# Designing a minibinder against the L-lactate utilization operon repressor

The starting design was a helical minibinder of 65 residues with no reliably predicted position on its target, the L-lactate utilization operon repressor from Eubacteriales. All structures were computer models, and effects on binding were predicted from their interfaces rather than measured.

Target sequence: MKFKAINTLSIKELFISQIEEMILSGELKPGDKLPTERELADEMNISKTIVHDGIRELARIGFLDVISRKGIYVADYTFTGNLETLLAVIRYRGDTLDPKMITSLLDVRIYLECPALEILCASRTEDDIARLEILQGDMKKALDTDIESFANTLFLYRRAIVSLSGNCISPMIMNAFFTASITAWTDYCEFIGRERTYQSLLQTTEYIRNRDATAAIHLFKEQIDQYRSHFEHPHVTDDPVAKTKGRNN

Starting binder sequence: MSEEEERETQKRMLRELYEKHKRYIRRRYGGRLSREEILELFERFLRINLGEPYVELFREIKDTV

Modelled complex:
């Protein structure tokens, strides 16, 4: 047998992460020309092969443009980026609770979830209600779990509303955004509180049962606006690490 | 490259990534975070973006950053 132990650490991934950090922090700007691959390898003291492979991956992700006989440039990724680019941006800025990123993500939730509530309140069946009640029960069981597991139960409930409203694309968008912004979802759950979050789901299901889209949407927007206001008026002494309290997430 | 040389390169590059990410954290939070708070944020960043092996490697060097 000739298989060897796999080393999961990768110099290429560290190279990619450093370049992504420089682009997403603004140290490297769209249109900037990078040093040549040889110059980068020399400056970073890594092999030229690693730099070459990393540059090609960054181009595939949408952060760099490699222009034959001209060089390597930072892409104007807000214009030319793809979904992979978008998810990388969300992960970097959502992970540090960037206020503009968080408020933008909350807007997207409103755009996806409020129309879904309108449709579901009008069209819901008893089976739809039964499915939401199962997901409420899952959240009740998760009240004592780690914050990420709890936030997942909230996400699944919200995704179910969008799925049951009949849109075949929006749930997949929600999957990608949840994964890329898990820190924001856990921060939301800690800010609102687990018990209050659970009671809100109970109330939301009752509004859907009663076909009261106005009340369901109002409740959702009200909680979103409370969380948005927290980011628009942060306290000077707020400590994002204290919100996790050293929990292993 | 020997496994020892590769590991030292990984540590050096990880230290460089930490220094760049720390500047972003300080700009974002106005420089109010303690060294320990910055380290915790960076470990979370590593776990999310690169995975647990990179957190473990960082812990080998974090007394020196």
């Amino acid at each position: 047998m000739k298989f060897k132990a796999i080393n999961t650490l990768s110099i290429k991934e560290l190279f990619i992460s450093q370049i992504e950090e420089m682009i997403l922090s603004g140290e490297l700007k769209p249109g900037d020309k990078l040093p040549t691959e040889r110059e980068l390898a020399d400056e970073m003291n890594i092999s030229k092969t690693i730099v070459h492979d990393g540059i090609r991956e960054l181009a595939r992700i949408g952060f760099l443009d490699v222009i034959s006989r001209k060089g390597i440039y930072v892409a104007d990724y807000t214009f030319t980026g793809n979904l992979e680019t978008l998810l990388a941006v969300i992960r970097y800025r959502g992970d540090t609770l960037d206020p503009k990123m968080i408020t933008s993500l909350l807007d997207v939730r409103i755009y996806l979830e409020c129309p879904a509530l309108e449709i579901l309140c009008a069209s819901r069946t008893e089976d739809d209600i039964a499915r939401l009640e199962i997901l409420q029960g899952d959240m009740k069981k998760a009240l004592d779990t780690d914050i990420e597991s709890f936030a997942n139960t909230l996400f699944l409930y919200r995704r179910a509303i969008v799925s049951l409203s009949g849109n075949c694309i929006s749930p997949m968008i929600m999957n990608a955004f949840f994964t890329a912004s898990i820190t924001a979802w856990t921060d939301y759950c800690e800010f609102i509180g687990r018990e209050r979050t659970y009671q809100s789901l109970l109330q939301t299901t009752e509004y859907i049962r009663n076909r009261d889209a106005t009340a369901a949407i109002h409740l959702f927007k009200e909680q979103i606006d409370q969380y948005r206001s927290h980011f628009e008026h942060p306290h000077v002494t707020d400590d994002p690490v204290a919100k996790t309290k050293g929990r292993n997430n | 490259m020997s496994e020892e040389e590769e590991r030292e390169t990984q540590k050096r590059m990880l230290r460089e990534l930490y220094e760049k990410h720390k500047r972003y954290i300080r700009r974002r939070y106005g420089g109010r975070l303690s060294r320990e708070e910055i380290l915790e944020l960076f470990e979370r960043f590593l776990r999310i973006n690169l995975g647990e092996p990179y957190v473990e490697l960082f812990r080998e060097i974090k007394d020196t950053v």

## Trial 1: H21->R

The first change was H21->R in the binder's first helix, where the histidine had no assignable contacts. Computationally, the variant bound more favorably than the starting design and became the current lead. R21 formed salt bridges with target E21 and D95, packed against target E21 and Y92, and hydrogen-bonded to the Y92 backbone. A long, positive side chain between two acids probably anchored the binder.

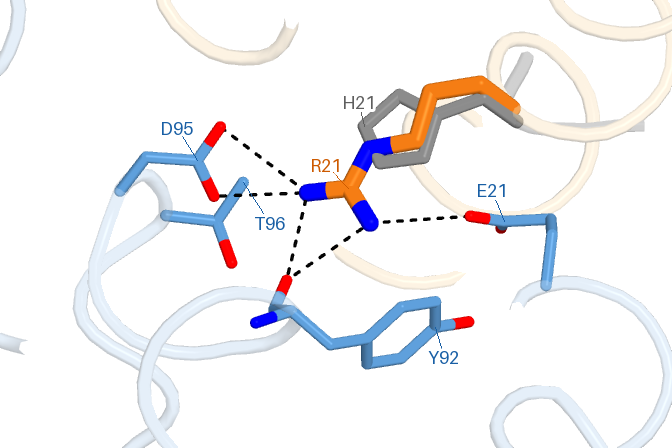
H21->R, with the old side chain gray, the new one orange, and target E21, Y92, D95 and T96 blue. Only one of the repeated predictions is pictured each time, with dashes for its possible hydrogen bonds; the description keeps to bonds found in a majority of the models.

## Trial 2: E3->S

E3->S shortened a first-helix residue with no consistent target contact. The change left predicted affinity about the same and was not kept. Serine found no partner either, and the loss of binder R32 and L33 contacts with target D238 and P240 apparently mattered little.

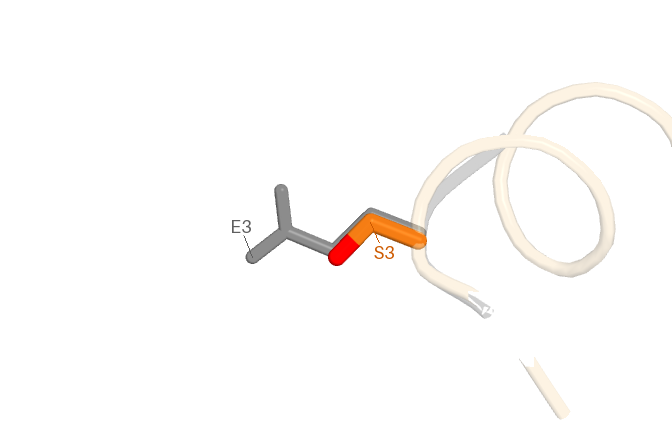
E3->S, with no target residue near enough to draw.

## Trial 3: Y24->E

Y24->E replaced a first-helix tyrosine that lay against target T96 and hydrogen-bonded to T96 and D98. The variant was predicted to bind more loosely than the current lead and was dropped. It had no dependable placement. Glutamate likely sacrificed the ring's packing while bringing negative charge near target D98.

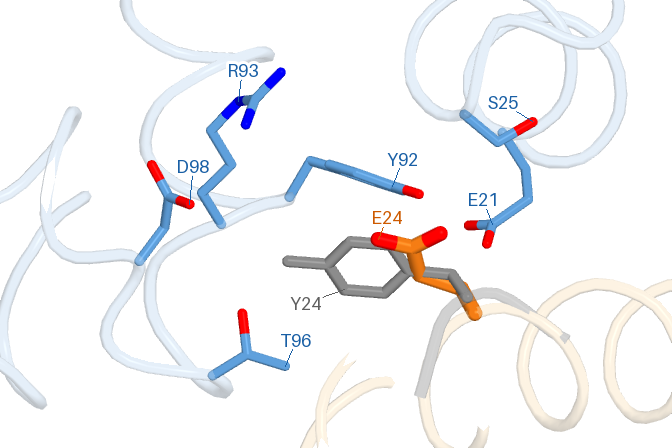
Y24->E with target Y92, R93, T96 and D98.

## Trial 4: R32->L

R32->L altered a binder loop residue that formed a salt bridge with target D238. Benchmarked against the current lead, the variant ranked about equally for predicted binding and was set aside. Leucine made no lasting contact, suggesting that the bridge was dispensable.

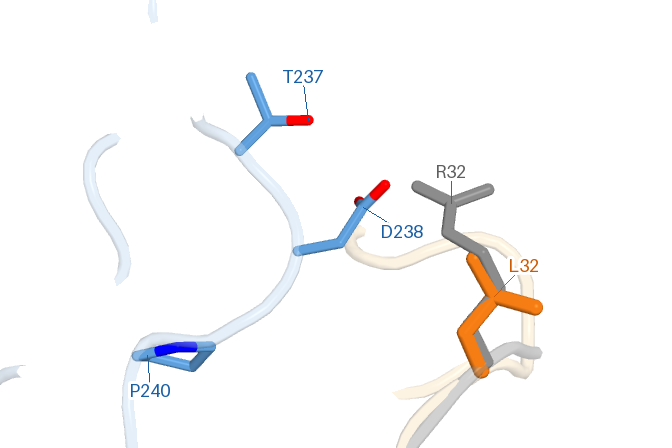
R32->L with target T237, D238 and P240.

## Trial 5: R44->E

R44->E reversed the charge of a second-helix residue that only grazed target D95 and T183. The variant underperformed the current lead in the predictions and was discarded. Its position became uncertain, perhaps because glutamate was repelled by target D95.

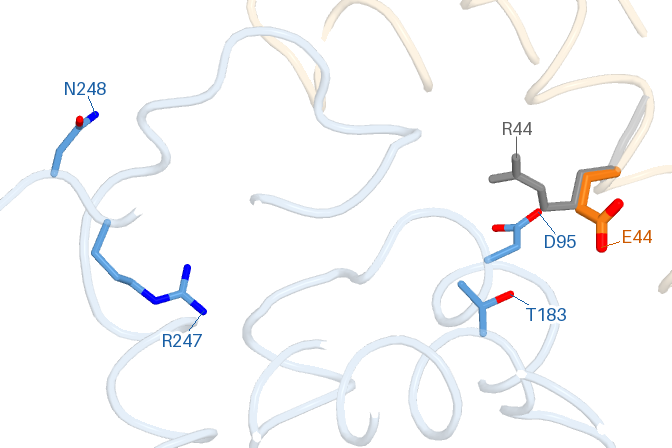
R44->E with target D95, T183, R247 and N248.

## Trial 6: Y24->L and R27->L

Y24->L and R27->L came together in the first helix. Y24 had hydrogen-bonded to target T96 and D98, and R27 to the backbone of target S25. The pair was predicted to hinder binding severely and was not kept. No reliable arrangement emerged. Leucine side chains cannot supply those hydrogen bonds, a plausible cause, though neither change was tested alone.

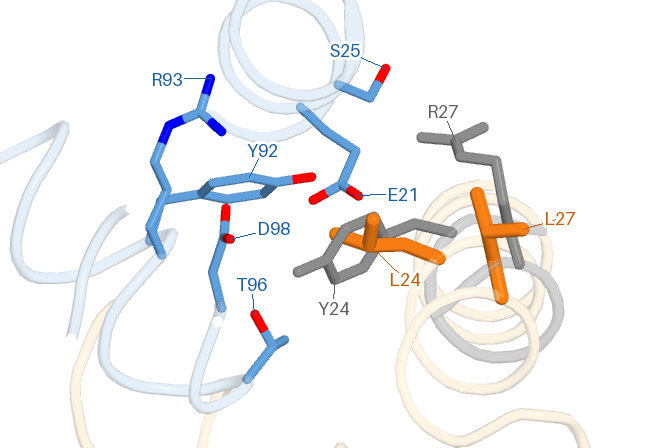
Y24->L and R27->L with target S25, R93, T96 and D98.

## Trial 7: M1->K and R28->H

M1->K changed the binder's first residue, which brushed target I11. R28->H replaced a first-helix arginine that hydrogen-bonded to the target backbone at T96 and L97 and rested against P99 and T237. Computationally, this binder bound comparably to the current lead, which stayed in place. K1 had no regular partner, while H28 packed against target D98, possibly offsetting the lost bonds.

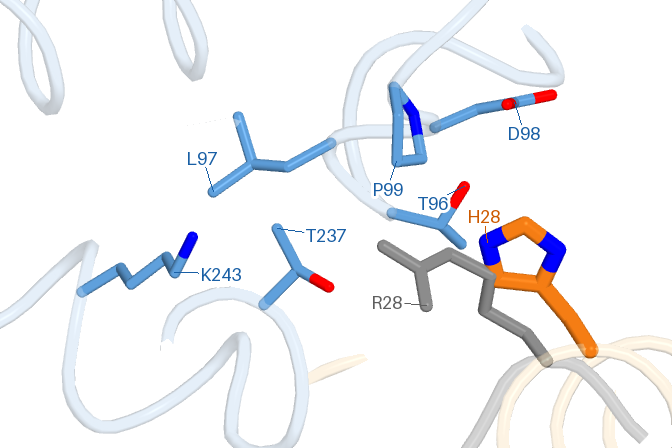
R28->H with target T96, L97, D98 and P99.

## Trial 8: R21->L

R21->L replaced the arginine that engaged target E21, Y92 and D95. The change sharply decreased predicted affinity, so R21 stayed. With leucine, as with the original histidine, the binder could not be placed reliably. The site therefore seemed to need arginine's charge and reach, which a hydrophobic side chain could not replace.

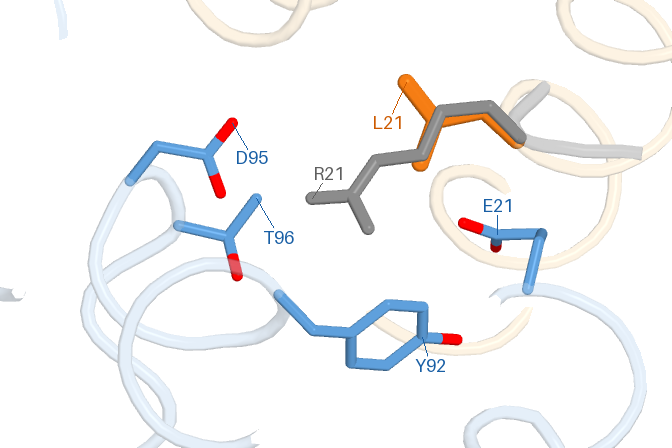
R21->L overlaid on the earlier design's pose, with target E21, Y92, D95 and T96.

## Trial 9: Q10->N and N49->E

Q10->N shortened a first-helix residue touching target I11 and L14, while N49->E replaced a second-helix residue that packed against and hydrogen-bonded to target R91. The variant was predicted to bind far more loosely than the current lead and was dropped. It lacked a clear binding position. Lost reach at binder position 10 or disturbed hydrogen bonding at 49 could have been responsible, even though an acid near target R91 might look attractive.

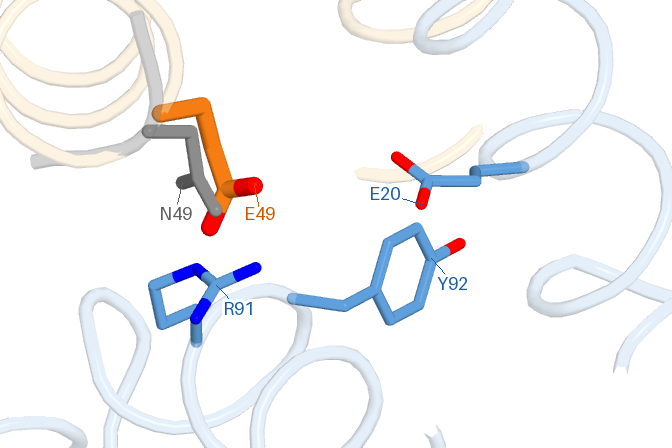
N49->E overlaid on the earlier design's pose, with target E20, R91 and Y92.

## Trial 10: T9->F and M13->W

T9->F and M13->W put aromatic rings on the first helix. T9 had touched target I11, and M13 had nestled among target I11, L14, F15 and I46. Against the current lead, the variant ranked far lower for predicted binding and was discarded. Its placement was unresolved, possibly because one or both rings were too bulky for this hydrophobic patch.

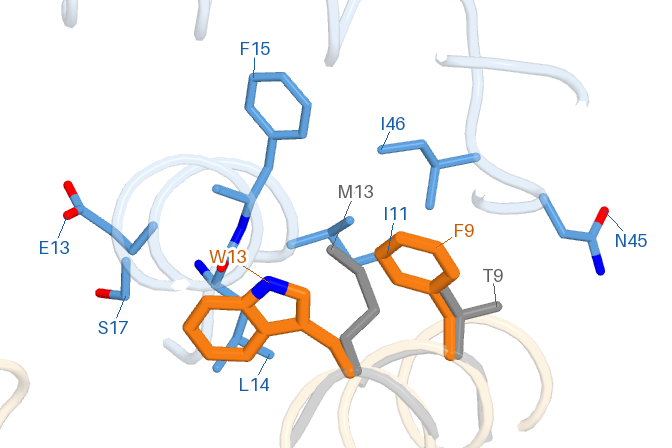
T9->F and M13->W overlaid on the earlier design's pose, with target I11, L14, F15 and I46.

## Trial 11: Y29->F

Y29->F removed the hydroxyl from a first-helix tyrosine that lay against target T96 and hydrogen-bonded to its backbone. The variant outperformed the current lead in predicted binding and took its place. F29 still met target T96 and also reached P240, which binder L33 no longer touched. The hydroxyl's bond may not have repaid the cost of taking that group out of water.

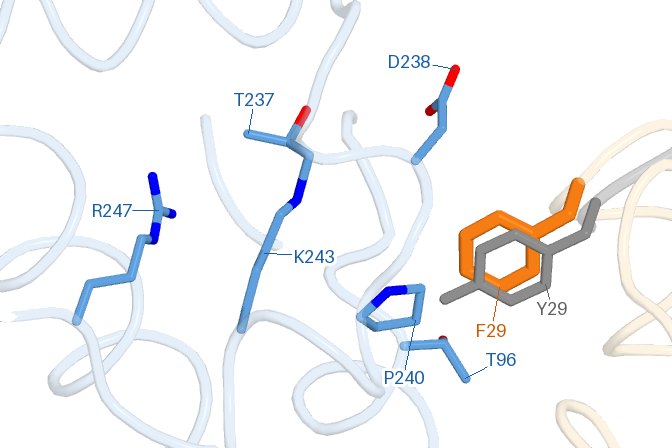
Y29->F with target T96, T237, D238 and P240.

## Trial 12: R28->F and F29->Q

R28->F and F29->Q changed adjacent residues. R28 had contacted the target loop from T96 to P99, and F29 had touched target T96 and P240. The pair was predicted to be roughly binding-neutral and was not adopted. F28 packed against target D98 and P99, and Q29 against L97. Gains elsewhere, including a salt bridge from binder R44 to target E148, may have balanced losses such as the bridge from binder R23 to target E27.

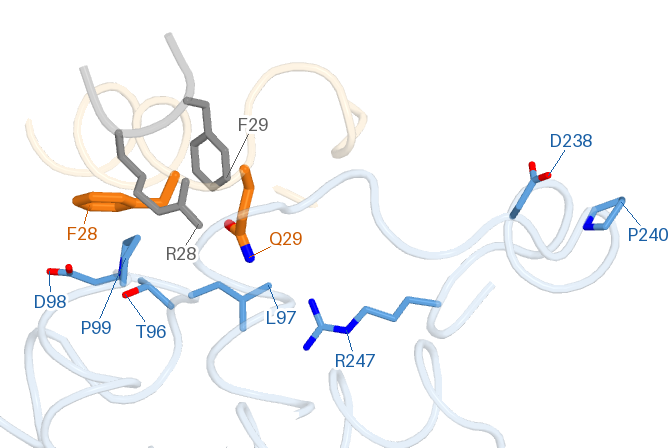
R28->F and F29->Q with target T96, L97, D98, P99 and P240.

## Trial 13: L17->M

L17->M replaced a first-helix leucine resting on target S17. Computationally, the variant bound much less favorably than the current lead and was dropped. It had no trustworthy placement. Leucine's compact, branched shape may have fitted better than flexible methionine, but its modest contact did not explain so large an effect.

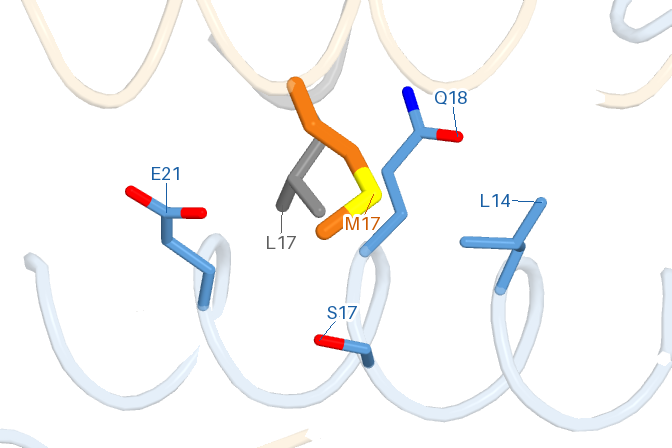
L17->M with target L14, S17, Q18 and E21.

## Trial 14: T9->N and R12->I

In the first helix, T9->N changed a residue touching target I11, and R12->I replaced one hydrogen-bonded to the target backbone at M44 and N45. Together they greatly decreased predicted affinity and were not kept. The binder no longer settled in a definite position. Isoleucine's inability to make those bonds was a plausible cause, though asparagine may also have suited target I11 poorly.

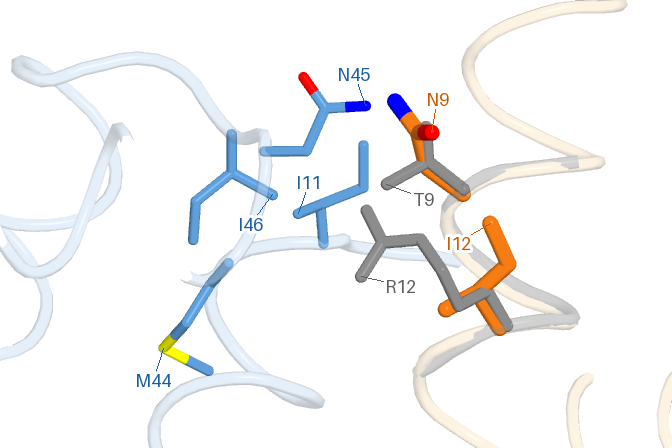
T9->N and R12->I overlaid on the earlier design's pose, with target I11, M44, N45 and I46.

## Trial 15: R28->Y

R28->Y replaced the arginine that bonded to the target backbone at T96 and L97 and lay against D98 and P99. The variant was predicted to bind more loosely than the current lead and was set aside. Y28 kept that packing but traded the backbone bonds for a hydrogen bond to target D98. Variants with histidine or phenylalanine here had lost the same bonds without penalty, albeit alongside other changes, so that loss did not fully explain the result.

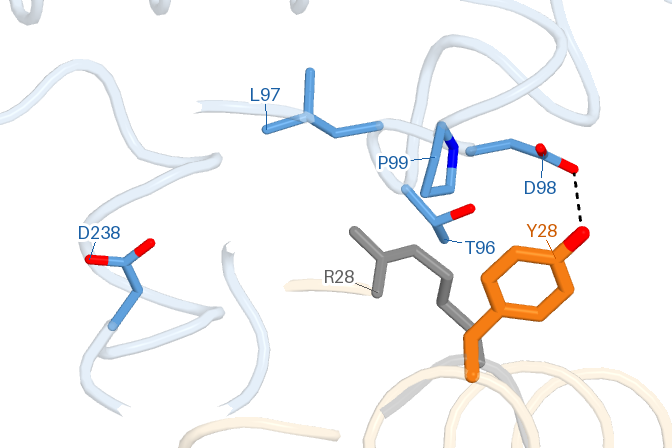
R28->Y with target T96, L97, D98 and P99.

## Trial 16: R28->Y and E37->N

R28->Y, facing the same target loop, was paired with E37->N, which removed a second-helix negative charge near target D239. Compared with the current lead, the variant ranked lower for predicted binding and was discarded. Y28 packed along target L97 to P99 and bonded to the L97 backbone, while N37 skimmed target V241. Any relief of charge repulsion was apparently too small to offset the tyrosine.

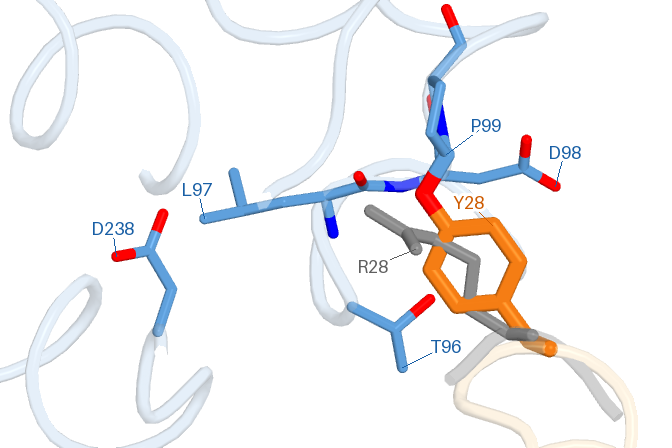
R28->Y with target T96, L97, D98, P99 and D238.

## Trial 17: Q10->L and E40->R

Q10->L replaced the glutamine against target I11 and L14, and E40->R reversed a second-helix charge that lightly touched target V241 and K245. The variant far outperformed the current lead in predicted binding, and both changes were kept. L10 packed against target L9, S10, I11 and L14, whereas R40 had no persistent contact. Binder M13 and L17 gained contacts with target Q18, while binder K20 and Y24 lost some of their interactions. Better hydrophobic packing by leucine was a likely reason, but neither change was isolated.

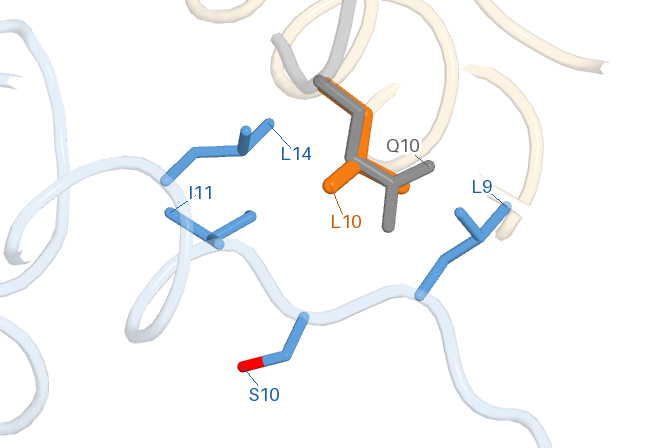
Q10->L with target L9, S10, I11 and L14.

## The final design

The best design carried Q10->L, H21->R, Y29->F and E40->R. It ranked far above the start for predicted binding, with a confidently modelled interface.

Final binder sequence: MSEEEERETLKRMLRELYEKRKRYIRRRFGGRLSREEILRLFERFLRINLGEPYVELFREIKDTV

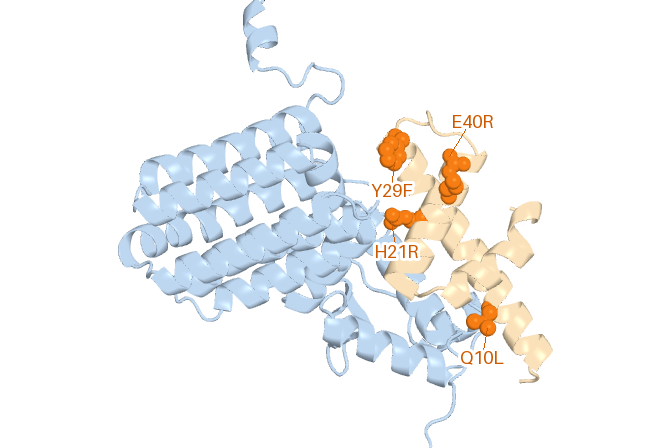
The final complex, with the target pale blue, the binder pale orange, and side chains that differ from the start as orange spheres.

## What this target wants from a binder

The predictions favored a first helix that paired hydrophobic packing with a positive anchor. Binder L10 and M13 covered the target patch around L9, I11, L14 and F15, and leucine was preferred to methionine at binder position 17. The clearest preference was for arginine at 21, bridging target E21 and D95. Binder Y24 and F29 supplied aromatic rings against target T96. Binder R12, R27 and N49 added hydrogen bonds to the target backbone, although each was changed only in combination.

The predictions disfavored acids at binder positions 24 and 44, near the target's acidic loop, as well as leucine at 21 and tyrosine at 28. Paired bulky rings at 9 and 13 and paired leucines at 24 and 27 also fared poorly. Binder positions 3 and 32 tolerated the changes tried and appeared to contribute little.